User: The target is a bacterial putative pre-16S rRNA nuclease.

Target sequence: MGRSLGIDLGSKRVGIALSDKSNIIASPFKTLSFKNHKDLLSQLGELINEFDVKTIVLGLPLNMNGIDSPQTKKIREFKSSLLKFNIPIIYEDERLSSVSAKKSMVIQNIKTGYNKPEIDMRAAAIILQQHLDKINN

Starting nanobody sequence: EVQLVESGGGLVQPGRSLTLSCAASGFTLGFYVMGWYRQAPGKQRELVAAIVFGRTRYADSVKGRFTISRDNAKNSIYLQMNSLRPEDTALYYCARILFLFEDDGYTYWGQGTQVTVSS

Predicted complex (target, then binder):
Amino acid sequence: MGRSLGIDLGSKRVGIALSDKSNIIASPFKTLSFKNHKDLLSQLGELINEFDVKTIVLGLPLNMNGIDSPQTKKIREFKSSLLKFNIPIIYEDERLSSVSAKKSMVIQNIKTGYNKPEIDMRAAAIILQQHLDKINN
Amino acid sequence: EVQLVESGGGLVQPGRSLTLSCAASGFTLGFYVMGWYRQAPGKQRELVAAIVFGRTRYADSVKGRFTISRDNAKNSIYLQMNSLRPEDTALYYCARILFLFEDDGYTYWGQGTQVTVSS
Repeated sequence: MGRSLGIDLGSKRVGIALSDKSNIIASPFKTLSFKNHKDLLSQLGELINEFDVKTIVLGLPLNMNGIDSPQTKKIREFKSSLLKFNIPIIYEDERLSSVSAKKSMVIQNIKTGYNKPEIDMRAAAIILQQHLDKINN
Repeated sequence: EVQLVESGGGLVQPGRSLTLSCAASGFTLGFYVMGWYRQAPGKQRELVAAIVFGRTRYADSVKGRFTISRDNAKNSIYLQMNSLRPEDTALYYCARILFLFEDDGYTYWGQGTQVTVSS
């Protein structure tokens, strides 16, 4: 079994989470800043190699009717770019993941004014943890 | 700079309780997997308890006796240790954990606080 990498894709920043090798717990790892698509893929390739990533979990923010949005189309195009890494790519429904991350922080008395990168990587961890919980049930 | 400072260790008799504290600085504790590890003399370091964003996990040997908790306002975690046994004698470490079930170079450790359970 090998690590899973969770991605919360944004326009200028990408939140990253990683699992343990047993795929039980998703941990927020970092937020990547990138200049362009090529730069992002280069940085992801480095992470995939460094951590021997075996699965990518990519958030898919369908609208409330489960239908593709403009952002969803960009994510499907992004998935096509990831195919060159030759590892499985799994979609995870994130329709409310960003809202869930913010609400969880308020409920747990985490200040809402925290740095956006921390929120982005926590959102990636929520997406990845949803996947891990499914495969472990 | 990431820092973790443990306190609350000491010498106690079997059956008594202790509360360990860990104050974090240099990061927002509530965003990360945090935990307590312990290392008895001559033994490998083992996970005692972990907490991440509303989930907790305990070693089987401490379930029902130990409770991990988090106070995000104080940027701290705690370990309430009840019904202490001689086997609980160890150096207890606070940790920020990247890979919960692994010993890797990405875990940040405190210096530890000694707990000794003896008559």

All structures and binding effects here are computed, not measured.

The first step is T28F+V33S. Binder Thr28 grazes target Glu118, and binder Val33 rests against target Ser27. What happens?

Advisor: The pair is predicted to diminish binding. Phe28 still only grazes Glu118, and Ser33 brushes target Ile25, Ala26 and Ser27, although binder Phe53 gains contact with target Gln129. Losing valine's snug fit may be the cost, but neither swap is tested alone.

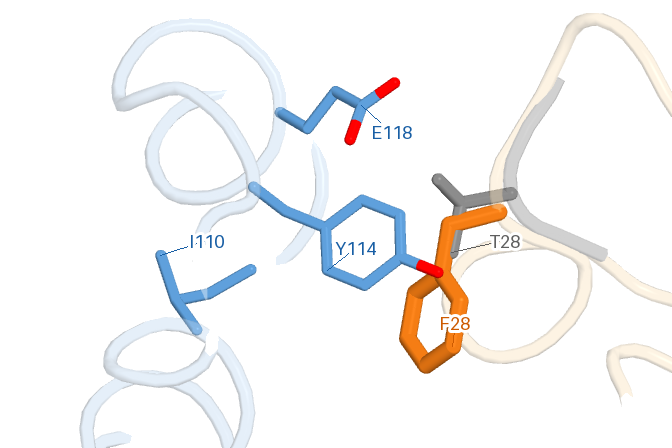
T28F near target Ile110, Tyr114 and Glu118, with the old side chain gray, the new one orange and target residues blue. These views use one predicted model apiece and draw its polar contacts as dashes; the text follows the consensus of the predictions, so the two can differ.

User: What about F31S+Y32R? Binder Phe31 lies against target Met105, Glu118 and Arg122, and binder Tyr32 against target Met121.

Advisor: This is predicted to be strongly deleterious. No reliable bound arrangement emerges, perhaps because a small polar residue and a charged one cannot replace the packing of two rings in the CDR1 loop.

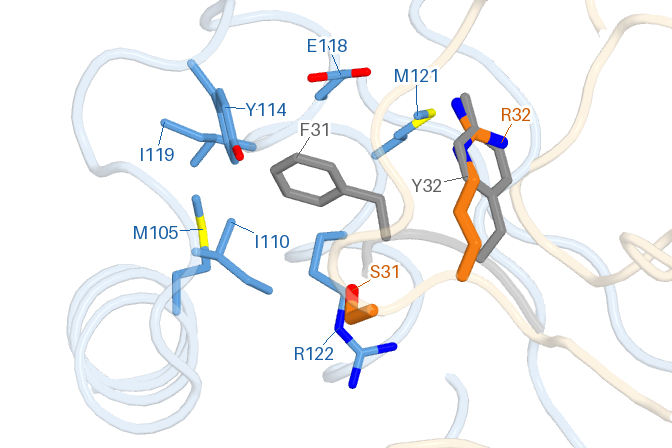
F31S+Y32R overlaid on the parent's pose, near target Met105, Glu118, Met121 and Arg122.

User: In the binder's CDR2, Phe53 contacts target Arg122, while Arg55 contacts target Gln129 and forms a salt bridge with Asp133. How does F53M+R55E fare?

Advisor: It is predicted to diminish binding sharply, and the nanobody cannot be placed with confidence. Glutamate would plausibly repel Asp133, though the missing ring may also matter.

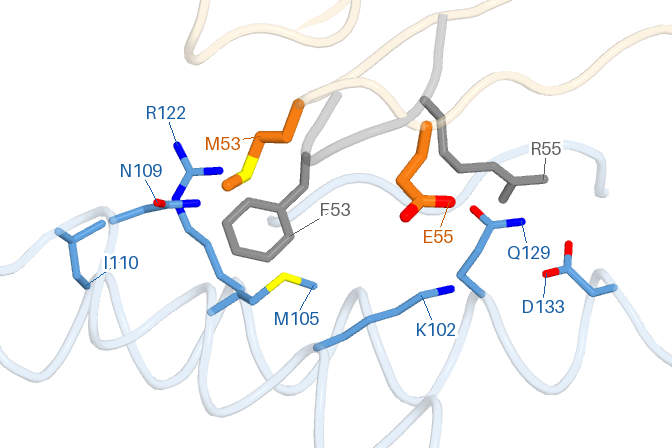
F53M+R55E with target residues including Arg122, Gln129 and Asp133.

User: And R55S alone, changing only the partner of target Gln129 and Asp133?

Advisor: That swap is predicted to be highly deleterious, again with no dependable pose. Serine is short and uncharged, which suggests that arginine's reach and positive charge matter here.

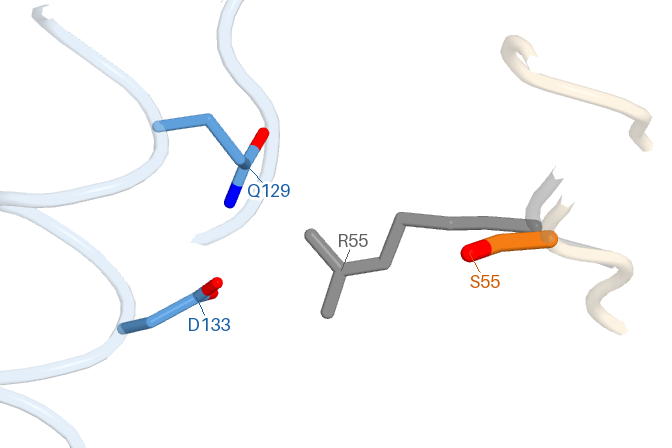
R55S overlaid on the parent's pose, beside target Gln129 and Asp133.

User: Y32F removes the hydroxyl from the binder ring that sits on target Met121. What is the effect?

Advisor: It is predicted to boost binding, so Y32F enters the parent sequence, the best design so far and the base for each new step. Phe32 keeps Met121 and adds target Pro28 and Glu118. The plain ring probably settles better against the nonpolar proline and methionine.

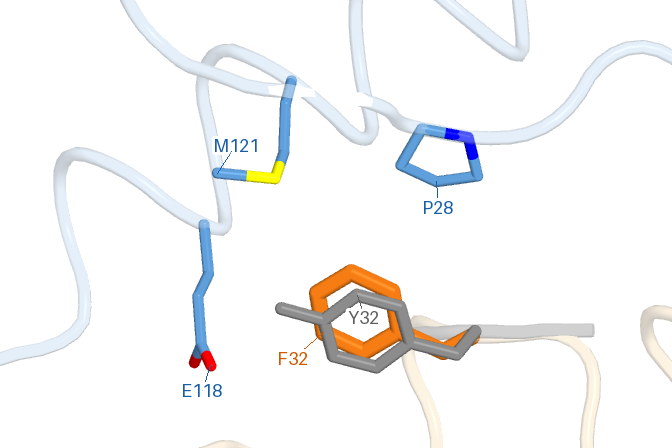
Y32F among target Pro28, Glu118 and Met121.

User: Binder Glu102, in CDR3, forms a salt bridge with target Arg3 and a hydrogen bond to the Lys21 backbone, but also lies against the like-charged Asp20. What does E102T do?

Advisor: It is predicted to diminish binding greatly, leaving no trustworthy pose. Shorter, neutral threonine cannot make the salt bridge, and that loss likely outweighs any relief from Asp20.

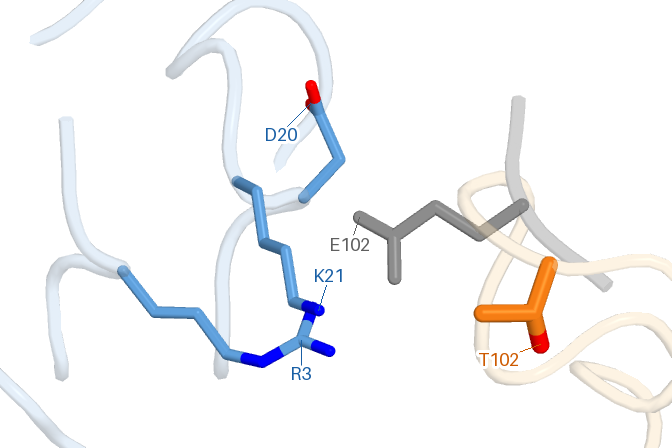
E102T overlaid on the parent's pose, near target Arg3, Asp20 and Lys21.

User: Next is F31N+F53Y. Binder Phe31 now touches target Gln108, Glu118, Ile119 and Arg122, and binder Phe53 touches target Pro28 and Arg122.

Advisor: Together they are predicted to be beneficial, and both join the parent sequence. Asn31 hydrogen-bonds to Glu118 and Tyr53 to the backbone of target Ala26, while both stay against Arg122. Polar groups seem to suit this partly charged surface, though the credit cannot be divided.

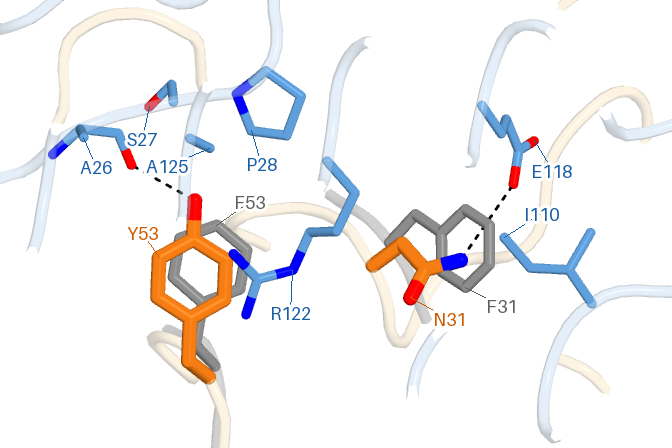
F31N+F53Y with target Ala26, Pro28, Glu118 and Arg122.

User: What of F32K+Y53D? Binder Phe32 sits on target Pro28, Glu118 and Met121, and binder Tyr53 engages target Ala26 and Arg122.

Advisor: This step is predicted to be severely deleterious. No convincing complex forms, possibly because charged side chains are costly to shield from water and lack the rings' broad packing surfaces.

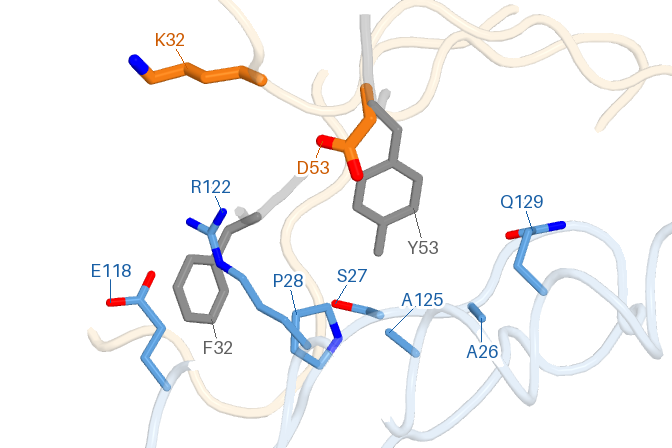
F32K+Y53D near target Ala26, Pro28, Glu118 and Arg122.

User: F27Y+F99Y adds two hydroxyls. Binder Phe27 skims target Glu118, while binder Phe99 nestles among target Arg3, Leu18, Ser19 and Phe51. What follows?

Advisor: The pair is predicted to diminish binding steeply, with no reliable placement. The site around Phe99 may have no room or partner for a hydroxyl, but an effect of F27Y cannot be excluded.

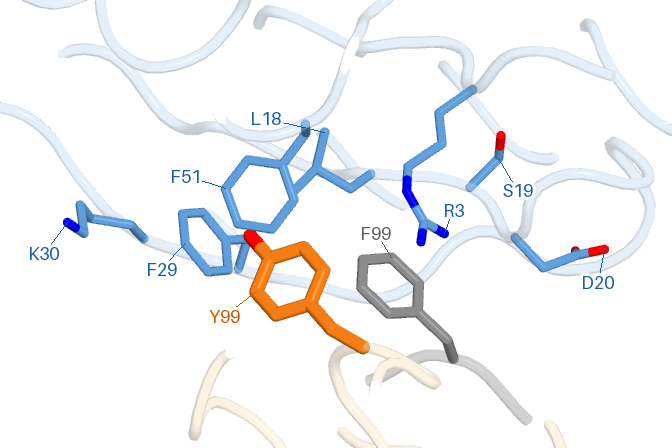
F99Y overlaid on the parent's pose, among target Arg3, Leu18, Ser19 and Phe51.

User: How about L29V+I97K? Binder Leu29 has no persistent target contact, and binder Ile97 only brushes target Ser27.

Advisor: These swaps are predicted to boost binding, and the parent sequence takes both. Neither new residue touches the target more than before. Elsewhere, binder Arg55 regains its salt bridge with target Asp133, binder Leu98 reaches target Phe51, and target Asp20 now lies against binder Phe99 instead of Glu102. The loops may shift subtly, but direct contacts at the swapped positions do not explain the gain.

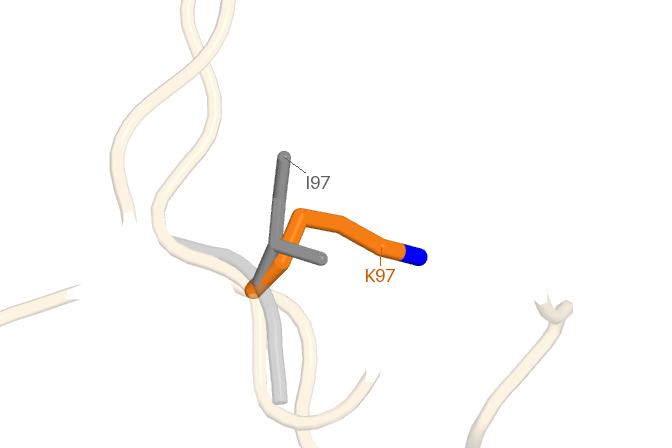
I97K, with no target residue close enough to be drawn.

User: Consider F32E+F99V. Binder Phe32 contacts target Pro28, Glu118 and Met121, and binder Phe99 contacts target Arg3, Leu18, Ser19, Asp20 and Phe51.

Advisor: The combination is predicted to be strongly deleterious and yields no credible pose. Glu32 could repel Glu118, and Val99 could leave a gap, so either might be responsible.

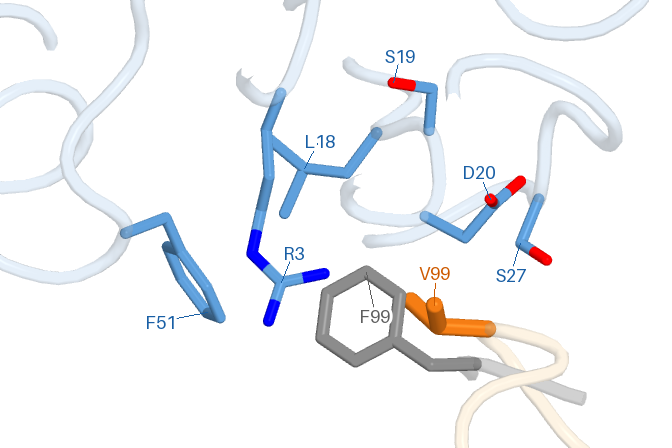
F99V overlaid on the parent's pose, near target Arg3, Leu18 and Phe51.

User: What does F99V do by itself, at that same site by target Leu18 and Phe51?

Advisor: Even alone it is predicted to diminish binding drastically, and the nanobody again has no settled position. Being hydrophobic is apparently not enough, as valine probably cannot span the surface that the ring covers.

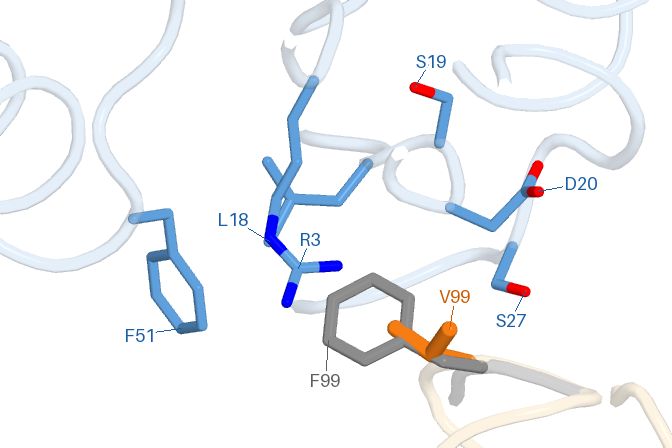
F99V with target Arg3, Leu18, Ser19, Asp20 and Phe51.

User: And F32H, where the binder's phenyl ring meets target Pro28, Glu118 and Met121?

Advisor: It is predicted to be deleterious. His32 keeps Pro28 and hydrogen-bonds to Glu118, but it loses Met121, and binder Asn31 loses its own bond to Glu118. The smaller, polar ring seems to trade one hydrogen bond for another while giving up packing.

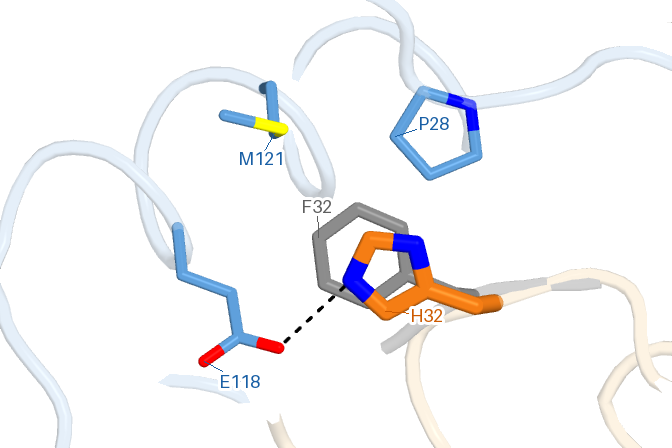
F32H beside target Pro28, Glu118 and Met121.

User: In F27I+Y106M, binder Phe27 starts out grazing target Glu118, while binder Tyr106 rests on target Phe29 and Phe51 and hydrogen-bonds to Glu50. What is the result?

Advisor: The step is predicted to diminish binding substantially. Ile27 has no lasting contact, and Met106 merely brushes Phe29. Binder Thr28 loses its backbone bond to Glu118, and binder Phe32 and Leu98 part from target Pro28 and Phe51, respectively. Losing tyrosine's ring and hydroxyl is a likely cause, though F27I may also unsettle CDR1.

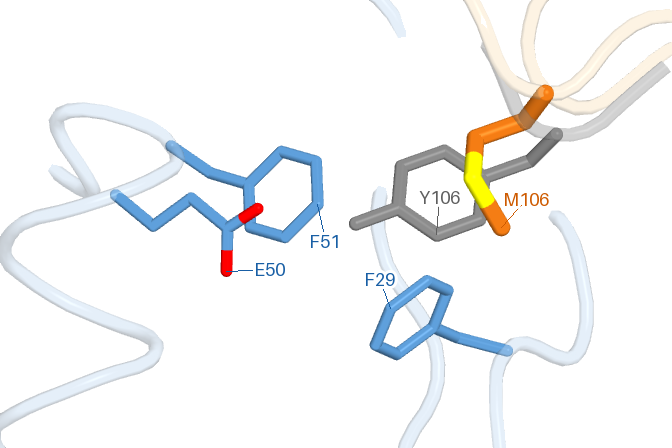
Y106M near target Phe29, Glu50 and Phe51.

User: What about R55N+F99S? Binder Arg55 pairs with target Asp133, and binder Phe99 covers the site around target Arg3, Leu18 and Phe51.

Advisor: This is predicted to be highly deleterious. Asn55 makes no stable contact, and Ser99 offers only a hydrogen bond to Arg3. Binder Leu98 picks up Leu18, but that apparently cannot repay the lost salt bridge and ring.

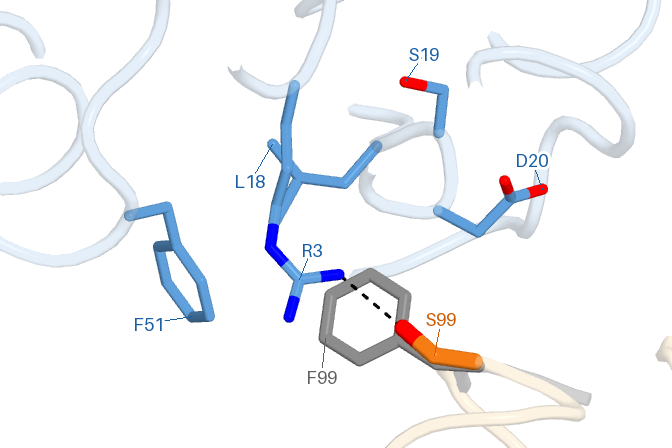
F99S among target Arg3, Leu18, Ser19, Asp20 and Phe51.

User: Binder Asn31 hydrogen-bonds to target Glu118 and leans on Arg122, and binder Phe32 meets target Pro28, Glu118 and Met121. How does N31D+F32W do?

Advisor: It is predicted to diminish binding greatly. Asp31 puts a negative charge near Glu118, and Trp32 has no consistent contact. Hydrogen bonds from binder Thr28 to Glu118 and from binder Tyr53 to target Ala26 also vanish. Repulsion, excess bulk or both may displace the loop.

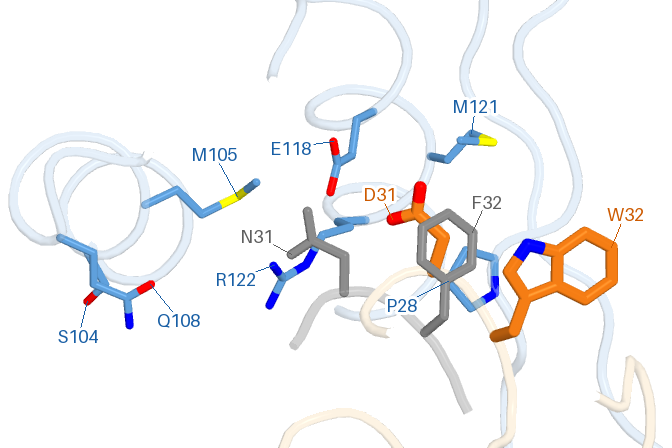
N31D+F32W with target Pro28, Glu118, Met121 and Arg122.

User: G30Y adds a ring where binder Gly30 just reaches target Arg122. What changes?

Advisor: The swap is predicted to be neutral, so the parent sequence keeps glycine. Tyr30 lies against target Val106 and Asn109, and the contacts do not explain why this brings no clear gain.

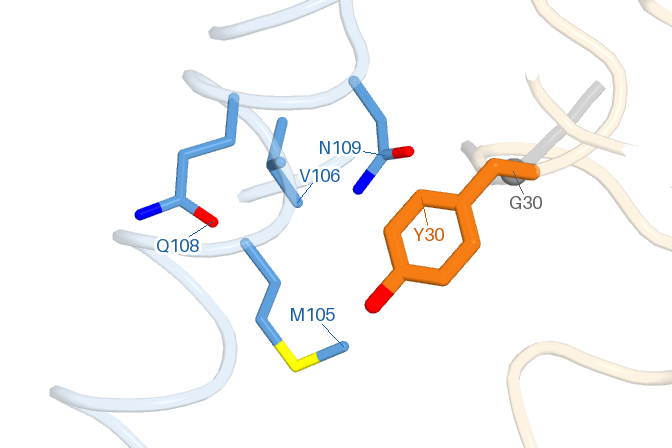
G30Y beside target Met105, Val106, Gln108 and Asn109.

User: And F32V+R55L, changing the binder's ring on target Pro28, Glu118 and Met121, and its salt bridge to target Asp133?

Advisor: That pair is predicted to be severely deleterious. Val32 has no regular contact, and Leu55 rests on target Gln129 with no salt bridge. Binder Tyr53 trades target Arg122 for Ala125, binder Val52 leaves target Ile25, and binder Thr28 loses its backbone bond to Glu118. Valine is probably too small, and leucine lacks the charge, though their shares are unknown.

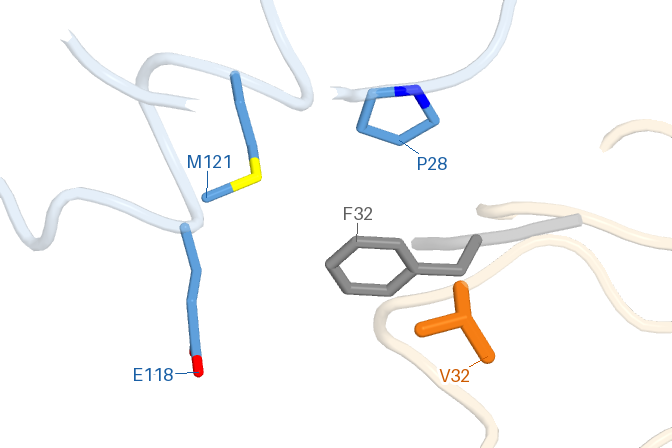
F32V near target Pro28, Glu118 and Met121.

User: Which design is best overall?

Advisor: The one carrying L29V+F31N+Y32F+F53Y+I97K. Together these swaps are predicted to boost binding greatly over the start, and the interface is modelled with confidence.

Its sequence: EVQLVESGGGLVQPGRSLTLSCAASGFTVGNFVMGWYRQAPGKQRELVAAIVYGRTRYADSVKGRFTISRDNAKNSIYLQMNSLRPEDTALYYCARKLFLFEDDGYTYWGQGTQVTVSS

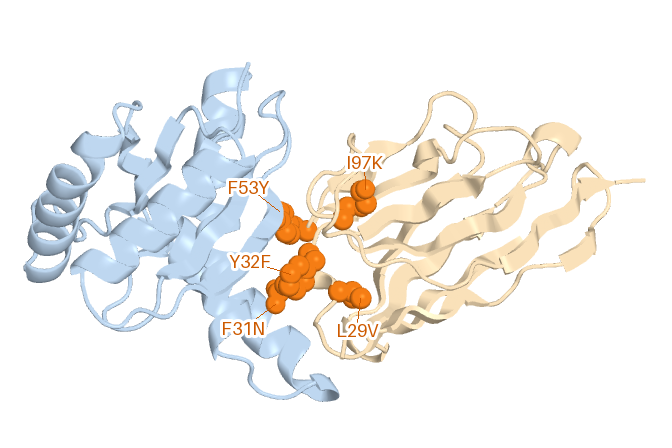
The whole final complex, with the target pale blue, the binder pale orange and side chains that differ from the start as orange spheres.

User: What does this target want from a binder?

Advisor: The predictions favor well-fitted aromatic rings supported by complementary charges. Single swaps give the clearest evidence, at four binder positions. Phenylalanine suits position 32, against target Pro28 and Met121, and position 99, against target Leu18 and Phe51. Arginine at 55 pairs with target Asp133, and glutamate at 102 with target Arg3.

Paired swaps lend less direct support to hydrogen-bonding side chains: binder Asn31 to target Glu118, binder Tyr53 to the target Ala26 backbone, and binder Tyr106 to target Glu50. Binder Val33 and Leu98 sit at target Ser27 in the modelled interface, while binder Val29 and Lys97 are favored as a pair despite little contact.

The predictions argue against shrinking the ring at 99, making position 32 more polar, or removing either salt bridge. More tentatively, they disfavor an acidic residue near target Glu118 and extra bulk at 32 or 99.